Tuning a minibinder against a bacterial Fe/S repair protein

A cysteine in a glycine-flanked loop is the most distinctive residue of this site. The target is a bacterial folate-dependent protein for Fe/S cluster synthesis and repair under oxidative stress, and the binder is a helical design of 65 residues.

Target: MIKRTPILKVSGKDAQSFLQGQLSSDINKIVDEQWQLNTYCQHQGRIIALMWVQKQGDDFYLDFALDLKTVVQNRLQMFALNAEVVFSEVDNQKKSTEEAQVTLATSEKFIPQDLNLDIEEVGVSFTKGCYPGQEVVARVHYLGKPKRRLYRFECDFEVNPLDKLTLEDTTKNVGTVLNQVKSCFFAVLKIAEKDKTLFVNNQPVKLLELANFSS

Starting binder: DLTDKEYAKLYYDQLMFKIQKVKFFARKEKAEGGLTEEDKKEAKKAIKDIREIADMYEKQLKKME

Modelled complex:
């Protein structure tokens, strides 16, 4: 079981309705004290932050990459406008993650479908009201199909965020690394290339499985 | 601290989001033959927000002249 360590608290009379209008999952359906996977997107549907949200009474706790805290807090504050919402810091602790992560380096590079968040609506609701970028997310879901997915890979060498996945004897970028966890890493890859031999920094890597998120 | 360019970008993004909300309700009205009272309230709030954001954006652009 993964232990969540939130870094931002959202409180105030309008906290729930505000977050419902900003995040990709249905905040109104959070079970108290349970973590819900969400994204915070900009208006073109690119993920600013991948986050877990927990409701405790009337307060909401957001767990996402620490290097995004200022960016996320400033943007949410500006989007709050006249809403009765208070943002406060929760104790910052350096944390490691065993899961795929969006950090400052990889922010605004992907849409929710690229991270498998549409599968069983694990991080996106298709039946809720409006949030930033929803039009793009919905269009891919109803009128198109995902072209890229998040996979878990194995390698015995160091990889870094934004490193390219390539095919043999080519510089063609077919995917992008998110983060490494021990001997595995997560990367977004064009689905069409999943059965081909793949390389990072001219060294072969092994695709293991479609990535998932546990709550 | 945000730069003048960063503020301008954020006001633009905020404005685009509120326009998206108005667009959503316009499509709903056409598809369903009307809006609920709650829908009308949300649409009216979005329009009010657009006016406020447009004023903030105009002020920001003047600072950058």
């Amino acid at each position: 079981m993964i232990k969540r360590t939130p870094i931002l608290k959202v409180s105030g009379k309008d906290a729930q309705s505000f977050l419902q209008g900003q995040l990709s999952s249905d905040i109104n359906k959070i079970v108290d004290e349970q973590w819900q996977l969400n994204t915070y997107c900009q208006h073109q549907g690119r993920i600013i932050a991948l986050m877990w949200v927990q409701k405790q009474g009337d307060d909401f706790y957001l767990d996402f990459a620490l290097d995004l805290k200022t960016v996320v807090q400033n943007r949410l504050q500006m989007f709050a406008l006249n809403a009765e919402v208070v943002f406060s810091e929760v104790d910052n602790q350096k944390k490691s993650t065993e899961e795929a992560q969006v950090t400052l380096a990889t922010s605004e590079k992907f849409i929710p479908q690229d991270l498998n968040l549409d599968i069983e609506e694990v991080g996106v609701s298709f039946t809720k009201g409006c949030y930033p970028g929803q039009e793009v997310v919905a269009r891919v879901h109803y009128l198109g199909k995902p072209k890229r997915r998040l996979y878990r890979f194995e390698c015995d060498f160091e990889v870094n965020p934004l490193d390219k996945l390539t095919l043999e004897d080519t510089t063609k970028n077919v995917g992008t690394v998110l983060n490494q966890v021990k001997s595995c890493f997560f990367a977004v890859l064009k689905i069409a290339e999943k059965d081909k031999t793949l390389f990072v920094n001219n060294q072969p890597v092994k695709l293991l499985e479609l990535a998932n998120f546990s709550s | 601290d945000l730069t003048d360019k960063e503020y301008a970008k954020l006001y633009y993004d905020q404005l685009m989001f509120k326009i998206q909300k108005v667009k959503f309700f316009a499509r709903k009205e056409k598809a369903e033959g009307g809006l609920t009272e709650e829908d009308k309230k949300e649409a009216k709030k979005a329009i009010k927000d657009i006016r406020e954001i447009a004023d903030m954006y105009e002020k920001q652009l003047k600072k950058m002249e």

All structures and binding outcomes here are computed, not measured. Each round mutates the template, meaning the best design so far, and is judged against it.

Round 1 tests E52→Q in binder helix 2, and the predicted call is strongly favorable. The glutamate only grazes target L81 and N82, while the glutamine packs against L81 and hydrogen-bonds to N82. A neutral amide probably sits more comfortably beside leucine than a charge does. Q52 joins the template.

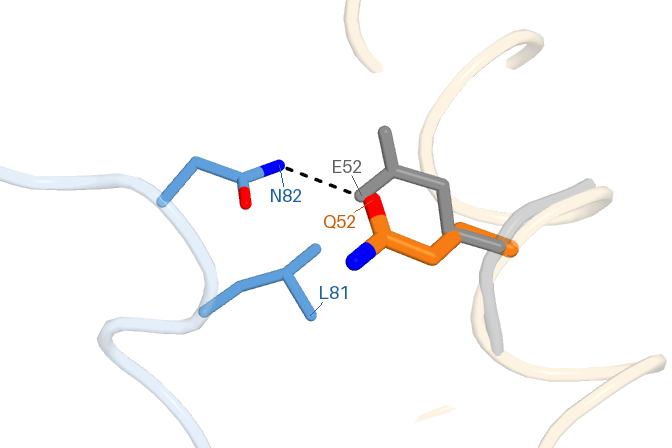
E52→Q beside target L81 and N82, with the old side chain gray, the new one orange and target residues blue. Only one of the repeated predictions is pictured each time, with dashes for its possible hydrogen bonds; the text follows the consensus of the predictions, so the two can differ.

If the binder undergoes D49→Y and Q52→P in round 2, the complex is predicted to form far less readily. Y49 keeps the contact with target L81 and reaches N82, but P52 makes no lasting contact and binder M56 leaves L81. Proline may disrupt helix 2, though this round cannot separate the mutations. Both are dropped.

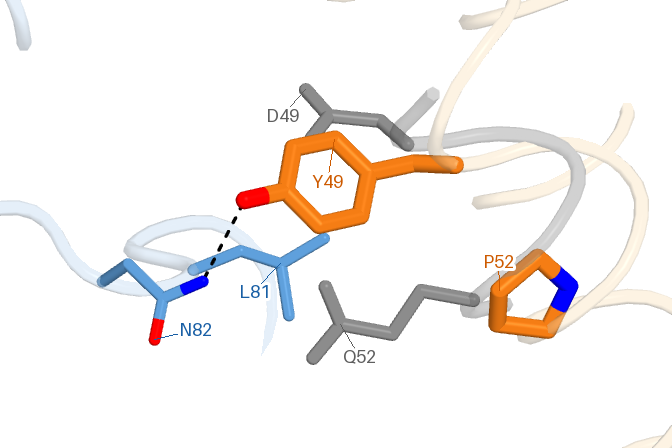
D49→Y and Q52→P with target L81 and N82.

In round 3, F17→Y in helix 1 makes predicted binding about the same. The ring still rests on target F79, Y131 and P132 and adds a hydrogen bond to the G21 backbone, but it loses C130, and binder M56 loses L81. The changes may cancel out. F17 stays.

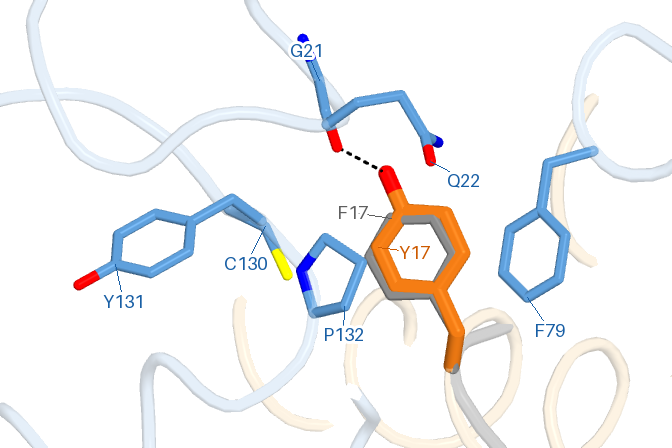
F17→Y among target G21, F79, C130, Y131 and P132.

Round 4 compares Q14→A with the template, and the computed outcome is strongly negative. In helix 1, Q14 hydrogen-bonds to the backbone of target M78 and lies against F79. Alanine is presumably too short to cover that surface, and the variant has no reliable placement. It is discarded.

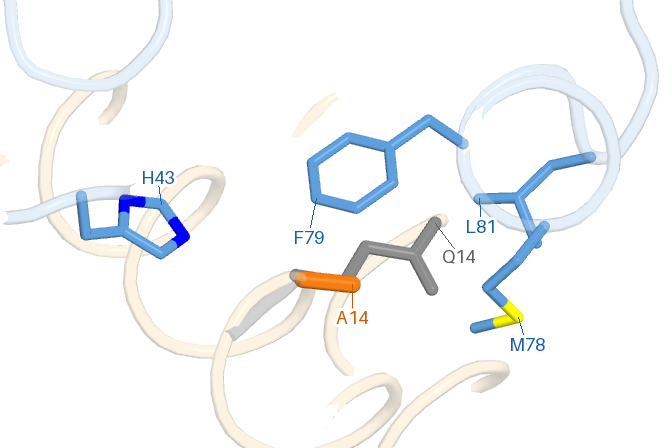
Q14→A near target M78, F79 and L81.

Round 5 evaluates D49→W, and the predicted verdict is very unfavorable. D49 rests against target L81, whereas the tryptophan variant cannot be placed with confidence. A greasier partner for leucine sounds attractive, but size and greasiness evidently are not enough. D49 stays.

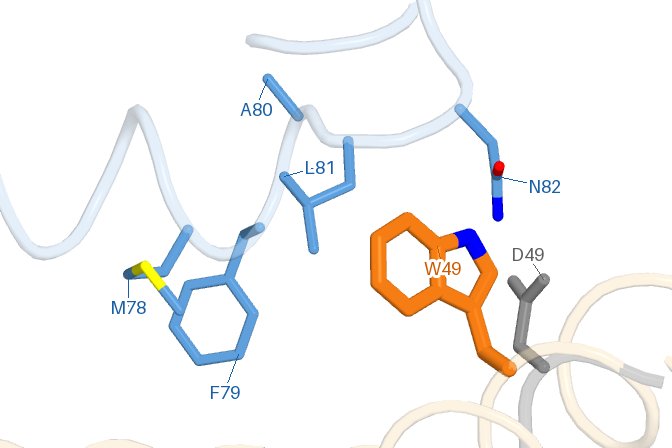
D49→W near target L81 and N82.

With F17→L and K21→A in round 6, the complex is expected to form much less readily. These helix 1 residues both touch target C130, and F17 also covers F79, Y131 and P132. Losing the ring, the long lysine chain or both could explain the uncertain pose. Neither mutation is kept.

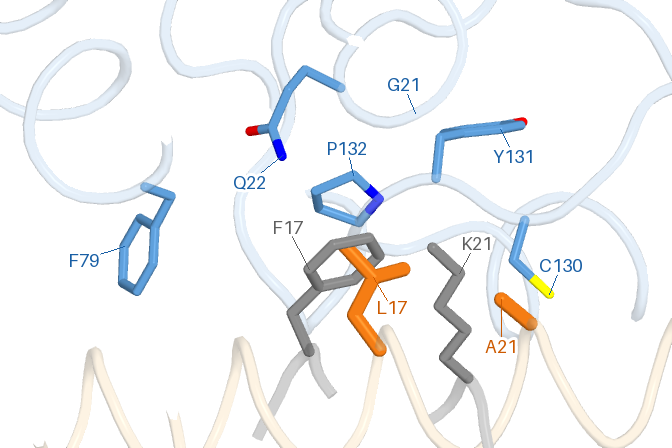
F17→L and K21→A near target F79, C130, Y131 and P132.

In round 7, K21→R makes modelled binding much weaker. Lysine packs against target C130, and arginine yields no dependable pose despite keeping the charge. The contacts do not explain why, and K21 remains.

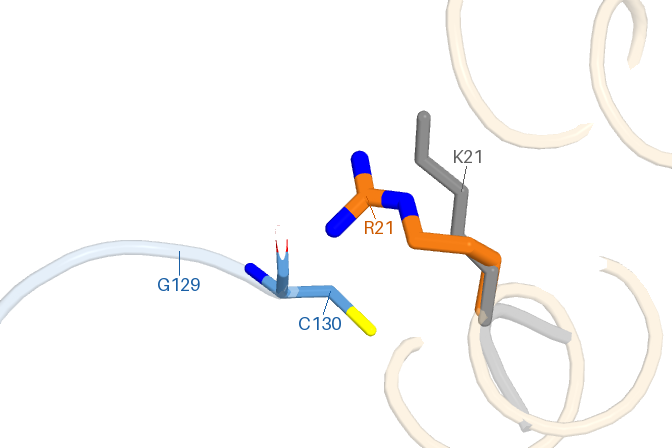
K21→R laid onto the earlier design's pose, beside target G129 and C130.

For L2→P with L10→F in round 8, the computed result is sharply negative. L2, in the binder's opening loop, only brushes target N74 and M78, while L10 in helix 1 sits against R75 and M78. No trustworthy pose emerges. Crowding by the new ring is plausible, but the proline could contribute, and both are rejected.

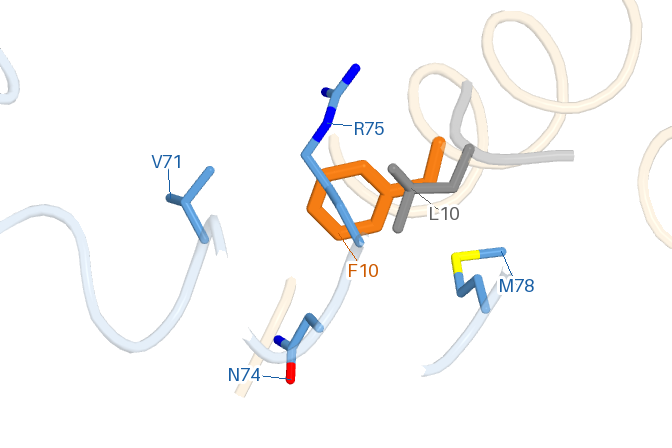
L10→F with target V71, N74, R75 and M78.

Round 9 assesses F17→N, and the predicted call is heavily unfavorable. A small polar amide replaces the ring lying on target F79, Y131 and P132, and the pose becomes unreliable. Since tyrosine is tolerated, this patch seems to want an aromatic face. F17 is retained.

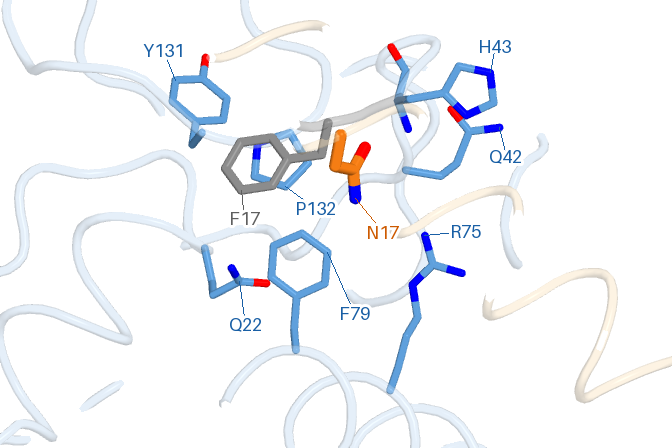
F17→N near target F79, Y131 and P132.

If the binder takes D49→N in round 10, the complex is predicted to form far less easily. Asparagine is about the size of the aspartate touching target L81, yet it gives no convincing pose, so bulk cannot be the whole story here. The template is unchanged.

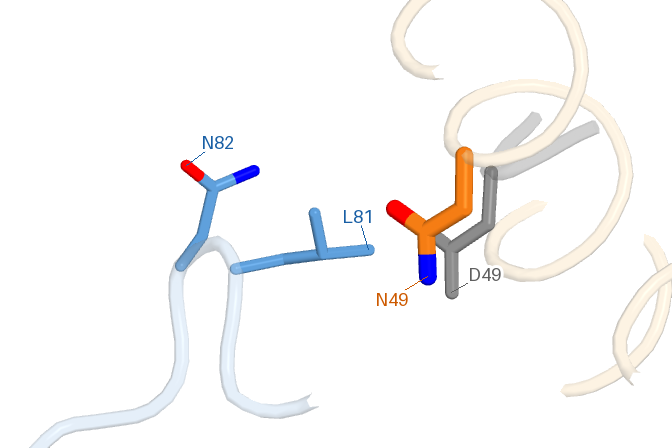
D49→N with target L81 and N82.

In round 11, D49→Y alone makes predicted binding far weaker. The aspartate's contact with target L81 gives way to an uncertain pose, showing that tyrosine is costly even without the proline from round 2. Every replacement tried at 49 removes a negative charge, which may matter, although no target contact accounts for it. D49 stays.

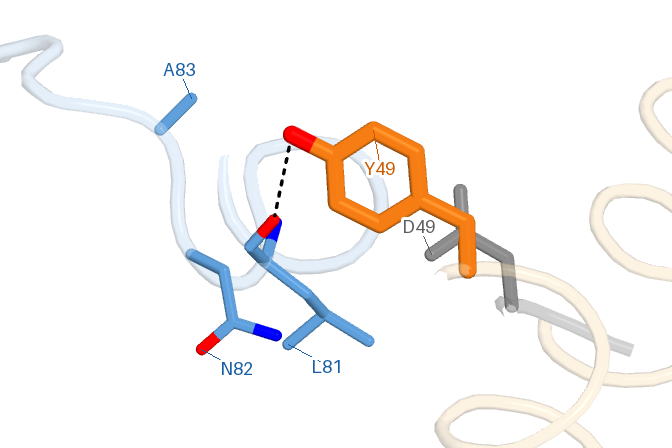
D49→Y with target L81, N82 and A83.

Round 12 sets K9→E and Q20→G against the template, and the computed outcome is strongly negative. Both lie in helix 1, where K9 is near the like-charged target R75 and Q20 skims H43 and the loop around Y131. Glutamate should ease the repulsion, while glycine removes a side chain and tends to loosen helices. The variant has no credible pose, neither mutation can be singled out, and both are dropped.

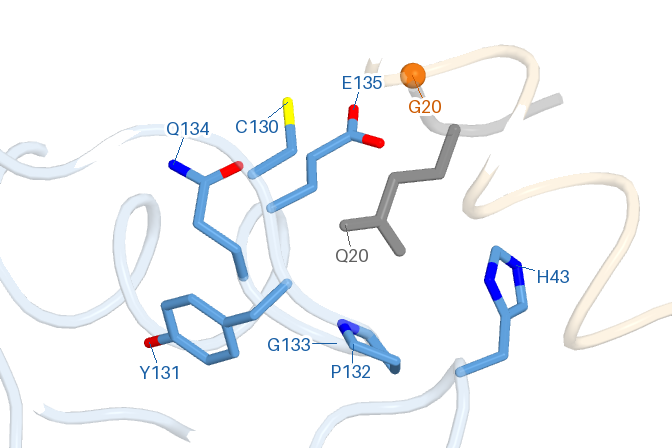
Q20→G near target H43, C130, Y131, G133 and E135.

Round 13 evaluates D13→N, and the predicted verdict is decidedly unfavorable. From helix 1, D13 forms a salt bridge with target R75 and a hydrogen bond to H43. Asparagine keeps the shape but cannot pair charges, which likely explains the loss of a reliable pose. D13 is kept.

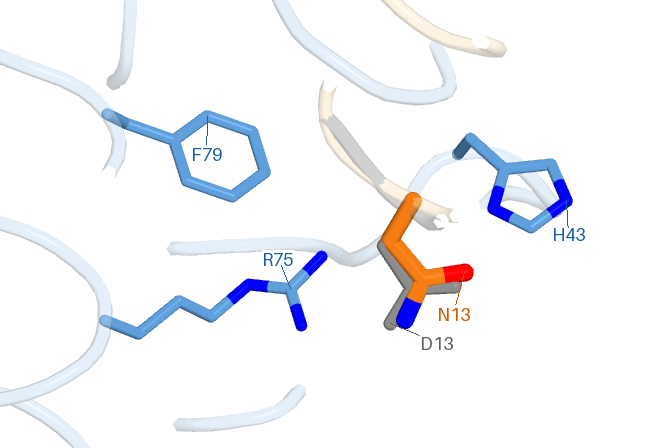
D13→N laid onto the earlier design's pose, with target H43, R75 and F79.

Given K23→R in round 14, the complex is expected to form more readily. Either residue forms a salt bridge from helix 1 to target E135, but arginine's broad guanidinium may suit the carboxylate better. Binder Q20 now packs against E135 too, while D13 loses its hydrogen bond to H43 and M56 loses L81. R23 enters the template.

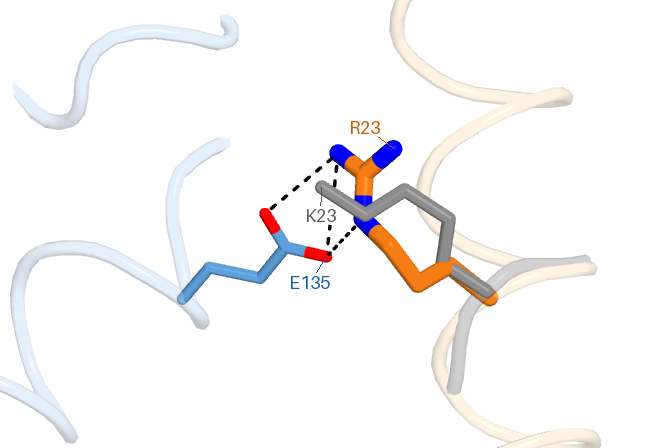
K23→R with target E135.

In round 15, Q14→M with F24→Y makes predicted binding stronger. M14 trades the backbone hydrogen bond for packing on target M78 and keeps F79, a sensible match for two nonpolar neighbors. Farther along helix 1, Y24 keeps the phenylalanine's contacts with target G129 and C130 and adds Q134. The credit cannot be divided, and both mutations carry forward.

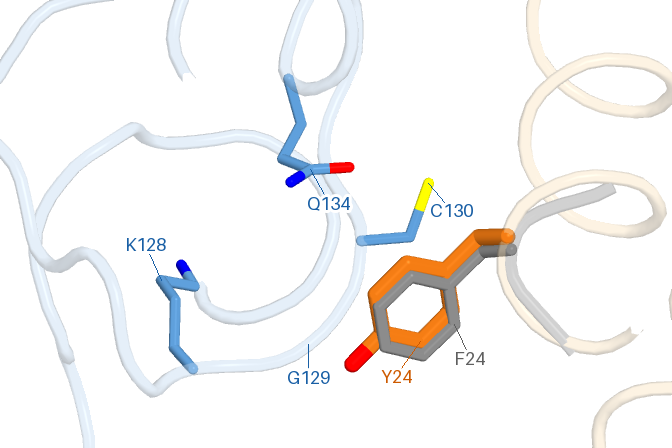
F24→Y with target K128, G129, C130 and Q134.

Round 16 computes F17→Y against the updated template, and the outcome is essentially flat. Packing on target F79, Y131 and P132 is preserved, and the hydroxyl again finds the G21 backbone. That bond may only repay the cost of taking the hydroxyl out of water. F17 stays.

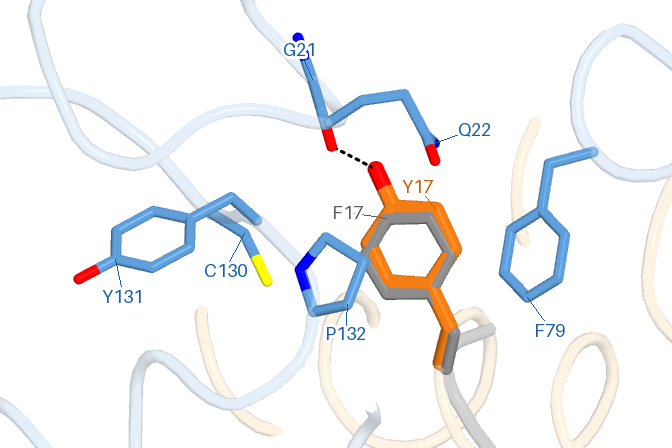
F17→Y with target G21, F79, Y131 and P132.

Round 17 tests Q20→D, and the predicted call is unfavorable. In this template Q20 packs against target C130 and E135 and hydrogen-bonds to the backbone of Y131 and G133. The shorter aspartate loses those contacts and puts a negative charge near E135, both likely costs. Q20 remains.

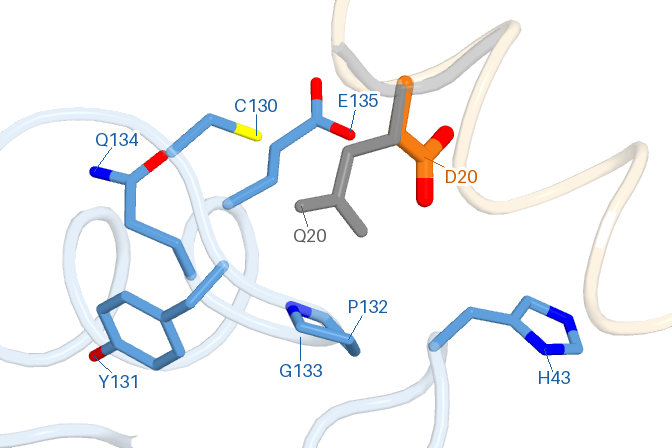
Q20→D with target C130, Y131, G133 and E135.

If the binder undergoes L10→P in round 18, the complex is predicted to form much less readily. Position 10 moves from target R75 and M78 to F79, and binder K9, Y12 and D13 pick up target E108, H43 and Q42, respectively. Meanwhile binder F17 loses F79, Q20 loses its bond to G133, and Y24 loses G129. Proline probably distorts helix 1 and shifts its seating. L10 stays.

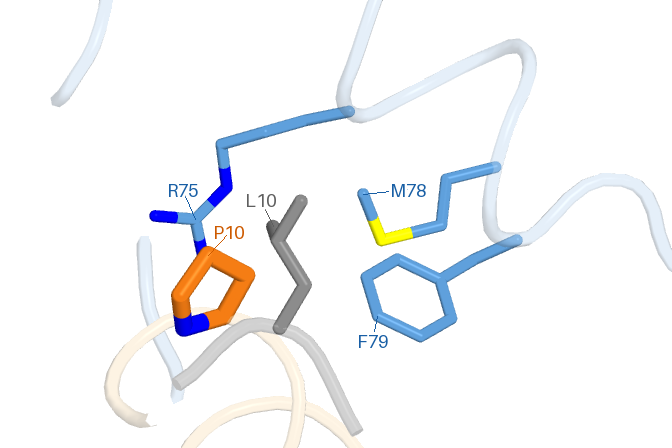
L10→P with target R75, M78 and F79.

The best design overall carries Q14→M, K23→R, F24→Y and E52→Q. It is predicted to bind far better than the starting binder, with a confidently modelled interface.

Final binder: DLTDKEYAKLYYDMLMFKIQKVRYFARKEKAEGGLTEEDKKEAKKAIKDIRQIADMYEKQLKKME

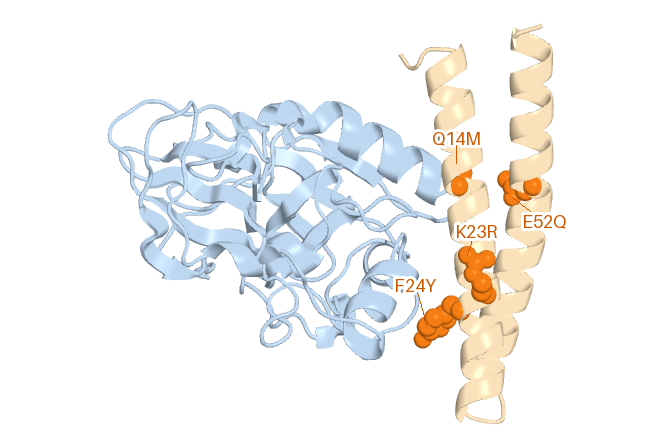
The final complex, with the target pale blue, the binder pale orange and side chains that differ from the start as orange spheres.

The predictions favor an intact helix 1 with nonpolar side chains over target M78 and F79, supplied by binder Y7, L10, Y11 and M14. Position 17 wants an aromatic ring, phenylalanine or tyrosine, against target F79, Y131 and P132. Along the target's cysteine loop, the preferred set is Q20 for backbone hydrogen bonds, with K21 and Y24 for packing, though M14 and Y24 are supported only as a pair. Charges should complement the target, with binder D13 facing R75 and binder R23 and R27 facing E135. On helix 2, the predictions favor aspartate at 49 and a neutral amide at 52, beside target L81 and N82.

They argue against prolines in the helices, alanine at 14, a small polar residue at 17 and an acid at 20. Even conservative swaps deserve caution, since asparagine at 13 or 49 and arginine at 21 all carry large predicted costs.